User: The target is a pyridoxamine 5'-phosphate oxidase family protein from Actinomycetota.

Target sequence: MIDADMRLIVEAAKLTFVATVRPDGSPSLSPKASARVYDDEHIAFMNIASPGTIENLTADPRIEMNTVDIFRRRGYRFTGTAAIHDRESPVYQWLHSWLLDLNGPGYPAHEAVLVHVDRVQPIMSPAYAFGGGDETALVAEWSKKYQAGQSEMEKM

Starting nanobody, numbered sequentially along the chain: QVQLVESGGGVVQPGRSLRLSCAASGFTVNSYLMGWYRQAPGKQRELVASISSRGGLINYADSVKGRFTISRDNSKNTMYLQMNSLKPEDTAVYYCARYDLVSPYSARAYSYWGQGTQVTVSS

Structure prediction before any mutation:
């Protein structure tokens, strides 16, 4: 189900937005910087400081995740069901080891959330359908736009 | 019914090797996330090595990388831990476990454990 391009996008995007259902039925949306492909059917993320996400998933395990590469202007919507993994789980320890390598010792990590992916839908910029753009051109264009914004901040 | 039985433990000198076996029944070893854990007296149980369903992802604790190898033989429905260059610090009871990704009774993942096999590394 999760192919090489989906792995590329999850890694390159750096940020995945997860949607969960609150007890009152309203939507909850939370960004996760720790999303990582576990295998060809699963994506994991760590609960660092979002106890509400865990509470929502405990009551209703339905979850949807958007991962978009801002340079490639495309990504994926992953729909599935979540399971919560404690500190003894190999899923938790695999993800925690990676986070400690990135962020140093003492980085908070309460539970791992493992998502079994039931459905994947592509997310595409209209430029792919209507603008005649190819991916290389979009990456070049958006790289310049984001670098220009960074150059403005550095001038200040 | 799910059953896991460890074997292959023993007393060995530092630098020697042992191979642990985890014979499984009631499920197919290549269909589940499985791992080896160890617990020394007075310490918390720790993950030593894990292998994902179908073998695509293998992980090791830093303390055993390069010395231990997890594997499985699907024809024998058995998981193995090859432990080379054993150190006194490896002395522990070793457990194999199957980790269910989803539980029908709660959102929290469930695990099944064997009874353990003792490994003692001493001069």
């Amino acid at each position: 189900m999760i192919d090489a391009d989906m792995r590329l996008i999850v890694e390159a995007a750096k940020l995945t937005f997860v949607a969960t259902v609150r007890p009152d039925g309203s939507p909850s949306l939370s960004p996760k910087a720790s999303a990582r492909v576990y295998d060809d059917e699963h994506i994991a993320f760590m609960n660092i400081a979002s106890p509400g996400t865990i509470e929502n998933l405990t009551a209703d395990p339905r979850i949807e995740m958007n991962t978009v590469d801002i340079f490639r202007r495309r990504g994926y919507r992953f729909t599935g069901t979540a399971a919560i993994h404690d500190r003894e789980s190999p899923v938790y320890q695999w993800l925690h080891s990676w986070l400690l390598d990135l962020n140093g010792p003492g980085y908070p990590a309460h539970e791992a959330v493992l998502v079994h992916v039931d459905r994947v839908q592509p997310i595409m910029s209209p430029a792919y359908a209507f603008g005649g753009g190819d991916e290389t051109a979009l990456v070049a264009e958006w790289s310049k736009k984001y670098q220009a914004g960074q150059s403005e901040m550095e001038k200040m | 019914q799910v059953q896991l039985v460890e074997s292959g433990g023993g007393v060995v000198q530092p630098g020697r090797s042992l191979r642990l076996s985890c014979a499984a029944s009631g499920f197919t070893v290549n269909s589940y996330l499985m791992g080896w854990y160890r617990q020394a007296p007075g310490k918390q149980r720790e993950l030593v090595a894990s292998i994902s369903s179908r073998g695509g992802l293998i992980n090791y604790a830093d303390s055993v990388k390069g010395r231990f190898t997890i594997s499985r033989d699907n024809s024998k429905n058995t998981m193995y831990l090859q432990m080379n260059s054993l150190k006194p610090e490896d002395t522990a009871v070793y457990y194999c476990a199957r980790y269910d990704l989803v539980s029908p009774y709660s959102a929290r993942a469930y695990s099944y454990w064997g009874q353990g096999t003792q490994v003692t590394v001493s001069s």

Expert: Every structure and effect on binding described here comes from computation, not experiment.

User: The binder's N59, in CDR2, grazes target W94, and its L101, in CDR3, rests against target H42 and L114. True or false: with N59Y+L101I, predicted binding is weaker than at the start.

Expert: True, it is predicted to bind less well. No reliable pose emerges to explain why, and neither substitution can be blamed alone. The starting sequence remains the working design.

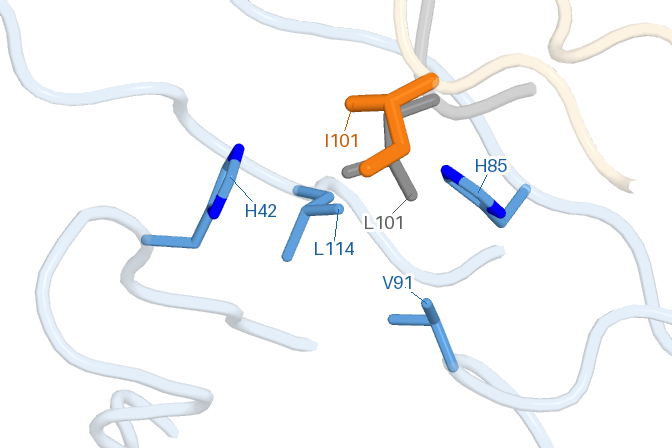
L101I is shown near target H42, H85 and L114, with the old side chain gray, the new one orange and target residues blue. Only one of the repeated predictions is pictured each time, with dashes for its possible hydrogen bonds; a bond that most other predictions lack is treated as absent in the text.

User: Does L101W, replacing that same leucine, make this a weaker binder?

Expert: No, predicted binding is about the same. Tryptophan also lies against target H42 and L114, which suggests room for a larger hydrophobic group but no reward for it. Leucine stays.

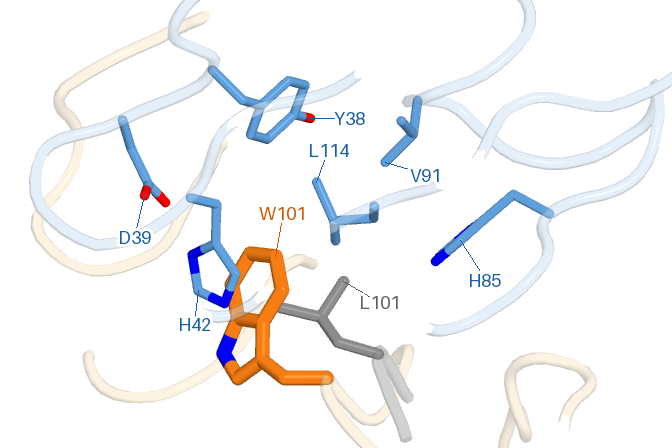
L101W is shown with target Y38, H42, H85 and L114.

User: Binder R108, in CDR3, contacts target I84 and forms a salt bridge with E111. I need a binder at least as good as the working design. Does R108L clear that bar?

Expert: No, it is predicted to fall far short, with no dependable pose. Leucine may lack the reach and polar tip that suit this site, so arginine stays.

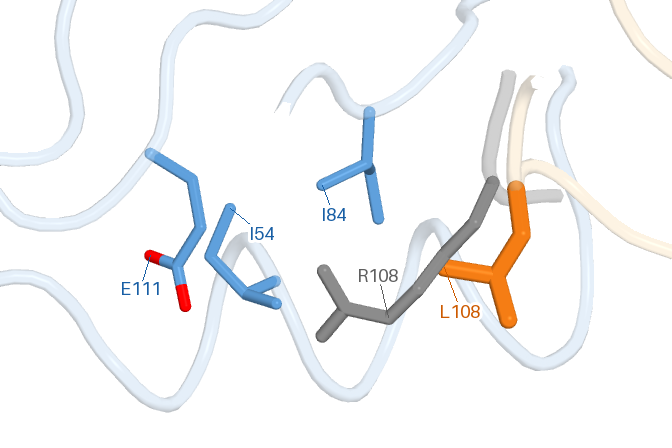
R108L is shown with target I54, I84 and E111.

User: Binder G56, in CDR2, has no steady target contact, and V102, in CDR3, just brushes target A83. Does G56S+V102I weaken binding?

Expert: No, it strengthens predicted binding, and this candidate becomes the working design. S56 still makes no lasting contact, while I102 settles against target strand residues A83 and H116. Its extra carbon plausibly fills space there, though an effect of serine on the loop cannot be excluded.

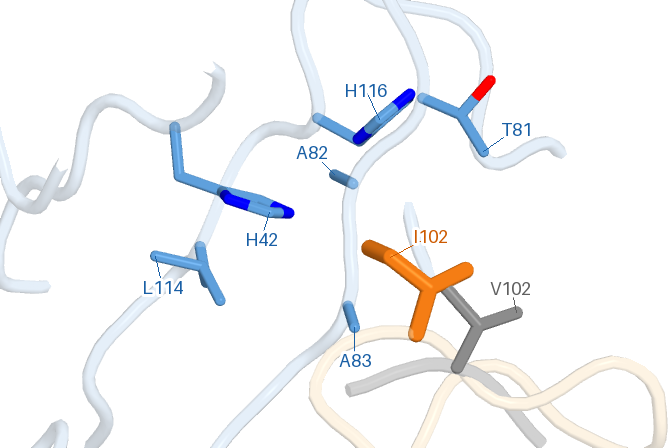
V102I is shown with target residues including A83, L114 and H116.

User: Binder L33, in CDR1, sits against target P90, and R54, in CDR2, forms a salt bridge with target D40. True or false: with L33D+R54G, the nanobody no longer binds as well as the working design.

Expert: True, predicted binding is far weaker, and the pair is dropped. There is no trustworthy pose. A charge beside the nonpolar proline could be costly and glycine could loosen CDR2, but their effects cannot be separated.

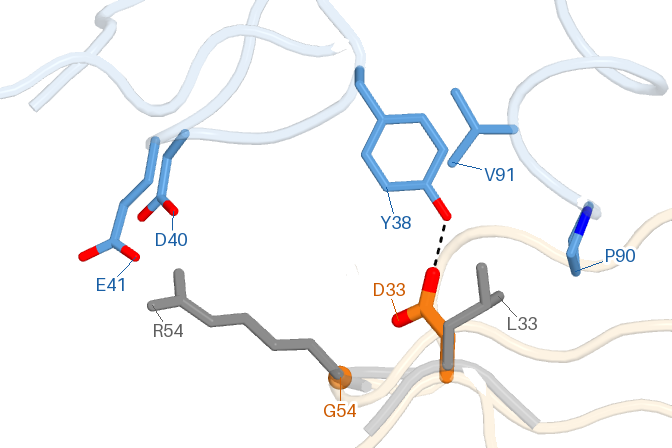
L33D+R54G is shown with target D40, E41 and P90.

User: Binder L57, in CDR2, lies against target Y38 and W94. Does L57M make this a weaker binder?

Expert: No, computed binding is essentially unchanged. Methionine reaches the same aromatic rings, so either hydrophobic side chain seems to serve. Elsewhere, binder Y99 gains a hydrogen bond to the backbone of target S89, while binder N59 loses contact with target W94. The working design keeps L57.

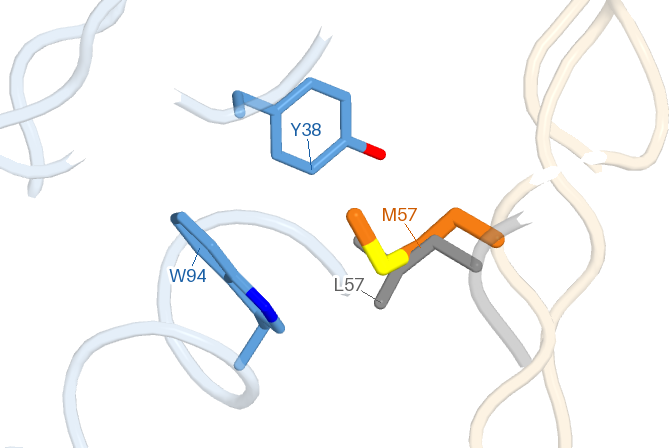
L57M is shown with target Y38 and W94.

User: Binder L101 now touches target Y38 and L114 and makes a backbone hydrogen bond to H85, while binder I102 meets target A83 and H116. Is L101Y+I102L at least as good as the working design?

Expert: No, its predicted binding falls far short, so it is set aside. The candidate cannot be placed with confidence. Since tryptophan is tolerated at 101, bulk alone is an unlikely cause; tyrosine's hydroxyl or the altered branching at 102 might be responsible.

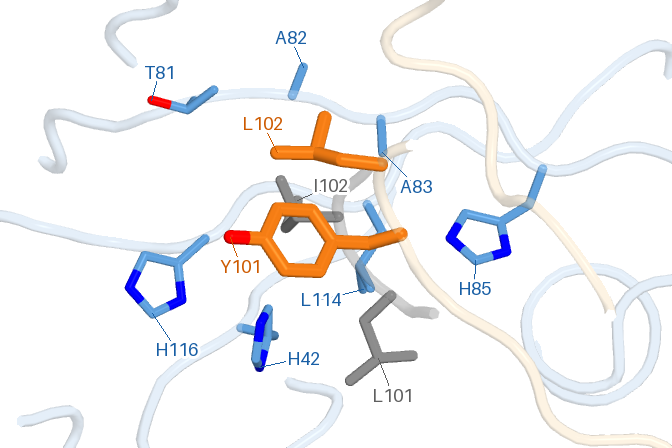
L101Y+I102L is laid onto the earlier design's pose, near target H42, A83, L114 and H116.

User: In the working design, binder R108 rests on target I84. Does R108V weaken binding?

Expert: Yes, the predicted loss is large, no convincing pose appears, and R108 stays. The salt bridge to target E111 is already absent from the working design, so arginine's long side chain may matter apart from that pairing.

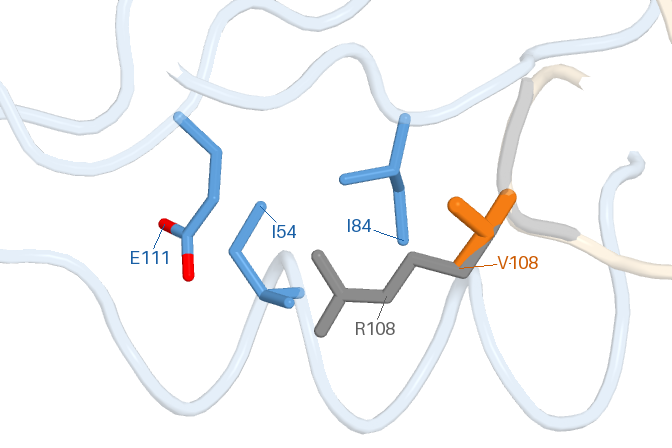
R108V is shown with target I54, I84 and E111.

User: In the binder's CDR3, Y99 contacts target S89 and P90, while S111 has no steady partner. True or false: with Y99W+S111K, binding drops below that of the working design.

Expert: False; it is predicted to bind better, and both substitutions are carried forward. W99 covers target E88 as well as S89 and P90, and K111 forms salt bridges with target D86 and E88. A broader ring and a positive charge both seem suited to this acidic loop, though their shares are unknown. The gain comes despite lost contacts between binder N59 and target W94, and binder L101 and target Y38.

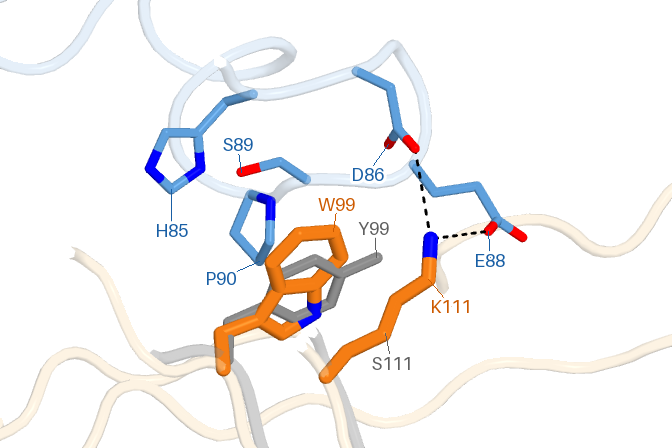
Y99W+S111K is shown with target D86, E88, S89 and P90.

User: Binder L33 and W99 both lean on target P90, with W99 also touching E88 and S89. Does L33W+W99H make this a weaker binder?

Expert: Yes, far weaker in the prediction, and neither is kept. Without a reliable pose the cause is uncertain, but tryptophan may crowd the proline while the smaller, more polar histidine covers less of the loop.

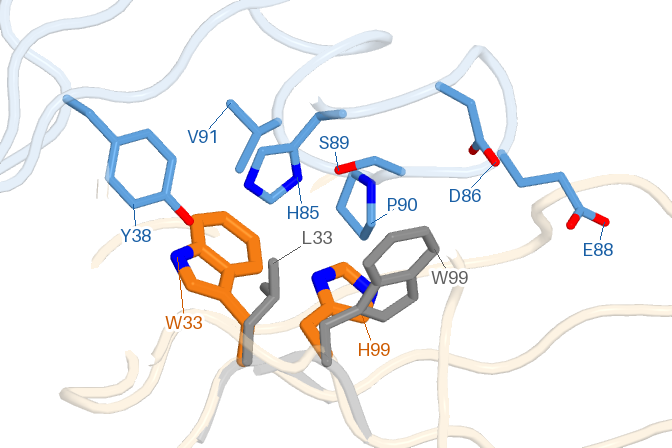
L33W+W99H is laid onto the earlier design's pose, near target E88, S89 and P90.

User: Binder I102 contacts target A83 and H116, and binder R108 contacts target I84. I need to match the working design or better. Does I102V+R108V clear that bar?

Expert: No, predicted binding falls short, and the working design stands. V102 keeps target H116 but loses A83, and V108 only skims target I84. Both shorter side chains apparently leave looser packing along this strand.

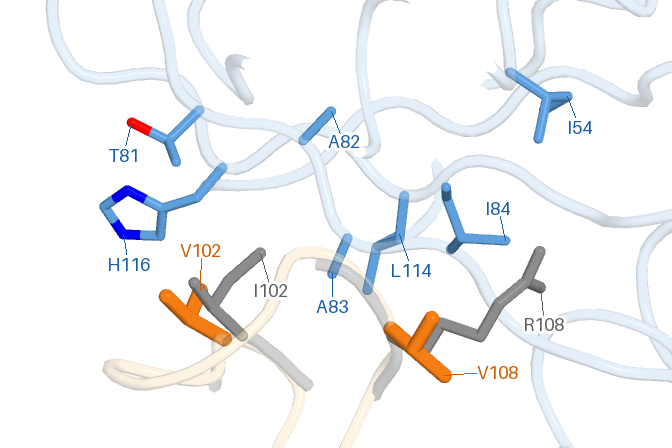
I102V+R108V is shown with target A83, I84 and H116.

User: Binder Y110, in CDR3, makes no consistent contact with the target. Does Y110L weaken binding?

Expert: No, it strengthens modelled binding and joins the working design. Leucine has no steady target contact either, so the contacts do not explain the gain. An effect on the shape of CDR3 is one possibility.

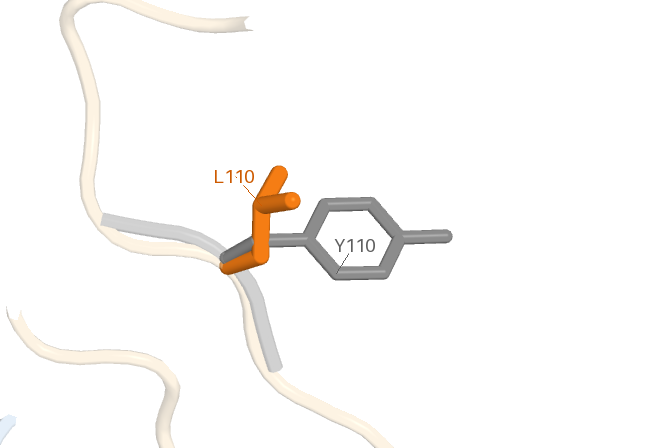
Y110L is shown, with no target residue close enough to be drawn.

User: Binder R54 now forms salt bridges with target D40 and E41, and binder W99 spans target E88, S89 and P90. True or false: R54S+W99Y binds less well than the working design.

Expert: True, it is predicted to bind far less well and is discarded. S54 has no steady partner. Y99 retains target S89 and P90 and hydrogen bonds to the E88 backbone, but both it and the binder's framework W113 stop packing against E88. Thinner coverage of that loop may contribute, although this pair does not isolate the cause.

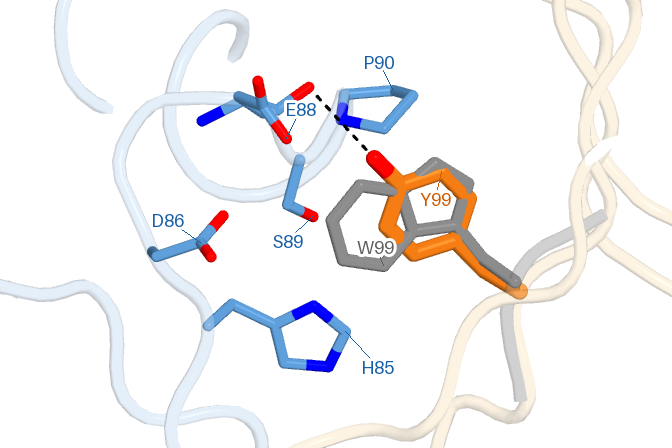
W99Y is shown with target D86, E88, S89 and P90.

User: Binder A109, in CDR3, touches target H85 and shares a backbone-to-backbone hydrogen bond with I84. Does W99Y+A109G, which also replaces the tryptophan over target E88 to P90, make a weaker binder?

Expert: Yes, predicted binding is much weaker, with no credible pose, so the pair is left out. Glycine removes a methyl group and may loosen the backbone pairing. This candidate and the previous one share W99Y, which casts suspicion on it without proving its role.

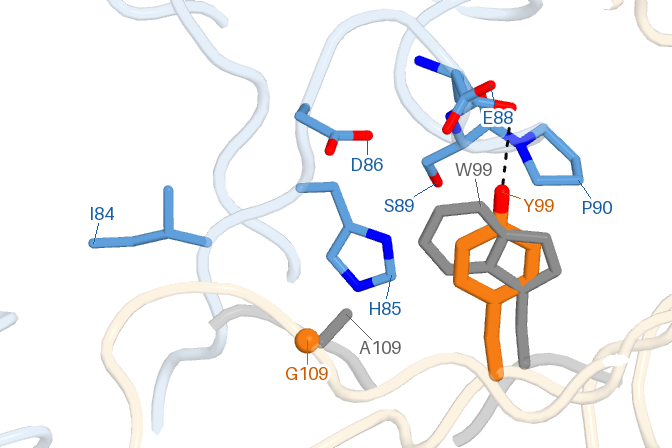
W99Y+A109G is shown with target I84, H85, E88 and P90.

User: R54A alone replaces the binder arginine paired with target D40 and E41. Is this candidate at least as good as the working design?

Expert: Yes, it roughly matches it in predicted binding, though with no gain R54 stays. Alanine makes no steady target contact, so those salt bridges appear dispensable, perhaps because water competes for the charges. That points toward L33D and W99Y in the earlier pairs involving position 54, although glycine and serine need not behave like alanine.

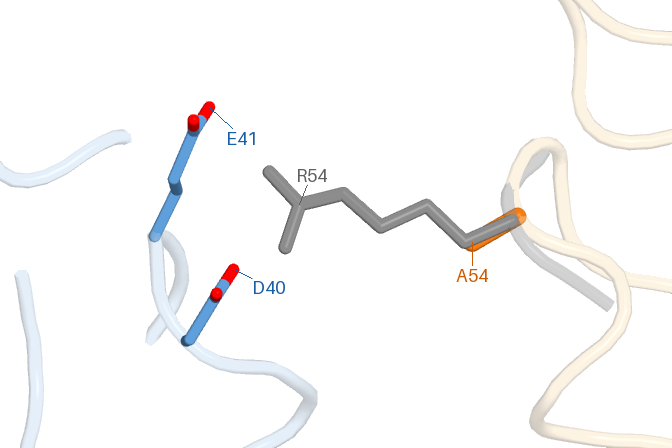
R54A is shown with target D40 and E41.

User: Which design is best overall?

Expert: The one carrying G56S+Y99W+V102I+Y110L+S111K. It is predicted to bind far better than the start, with moderate confidence in its modelled interface.

Its sequence: QVQLVESGGGVVQPGRSLRLSCAASGFTVNSYLMGWYRQAPGKQRELVASISSRGSLINYADSVKGRFTISRDNSKNTMYLQMNSLKPEDTAVYYCARWDLISPYSARALKYWGQGTQVTVSS

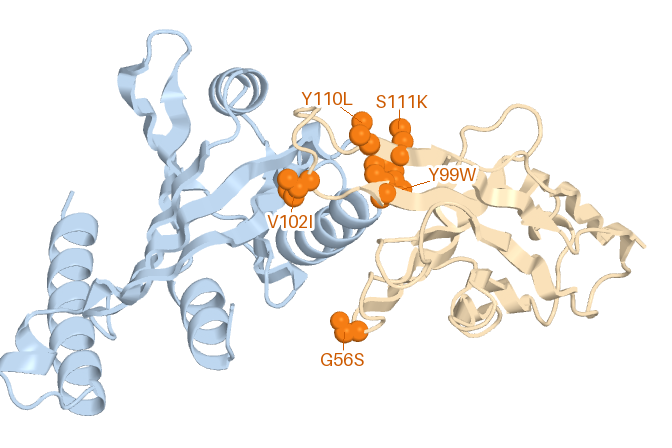
The whole final complex is shown with the target pale blue, the binder pale orange and the side chains that differ from the start as orange spheres.

User: What does this target want from a binder?

Expert: The predictions favor a CDR3 that follows the target's strand from A83 to H85 and covers the acidic loop after it. Binder A107 and A109 hydrogen bond to the backbone of target I84, the long R108 lies against that residue, and I102 fills in beside target A83 and H116. At the loop, they favor a broad aromatic at binder 99 together with a positive charge at 111, while framework Y37, R45 and W113 surround target E88.

Nonpolar contacts complete the modelled interface: binder L33 and L47 on target P90, leucine or methionine at 57 against target Y38 and W94, and leucine or tryptophan at 101 against target L114. Leucine is preferred to tyrosine at binder 110 for unclear reasons, and the charge at 54 looks optional.

The predictions argue most directly against shorter hydrophobic replacements for binder R108. On the less certain evidence of paired substitutions, they also disfavor aspartate or tryptophan at 33, smaller rings at 99, valine or leucine at 102, and glycine at 109.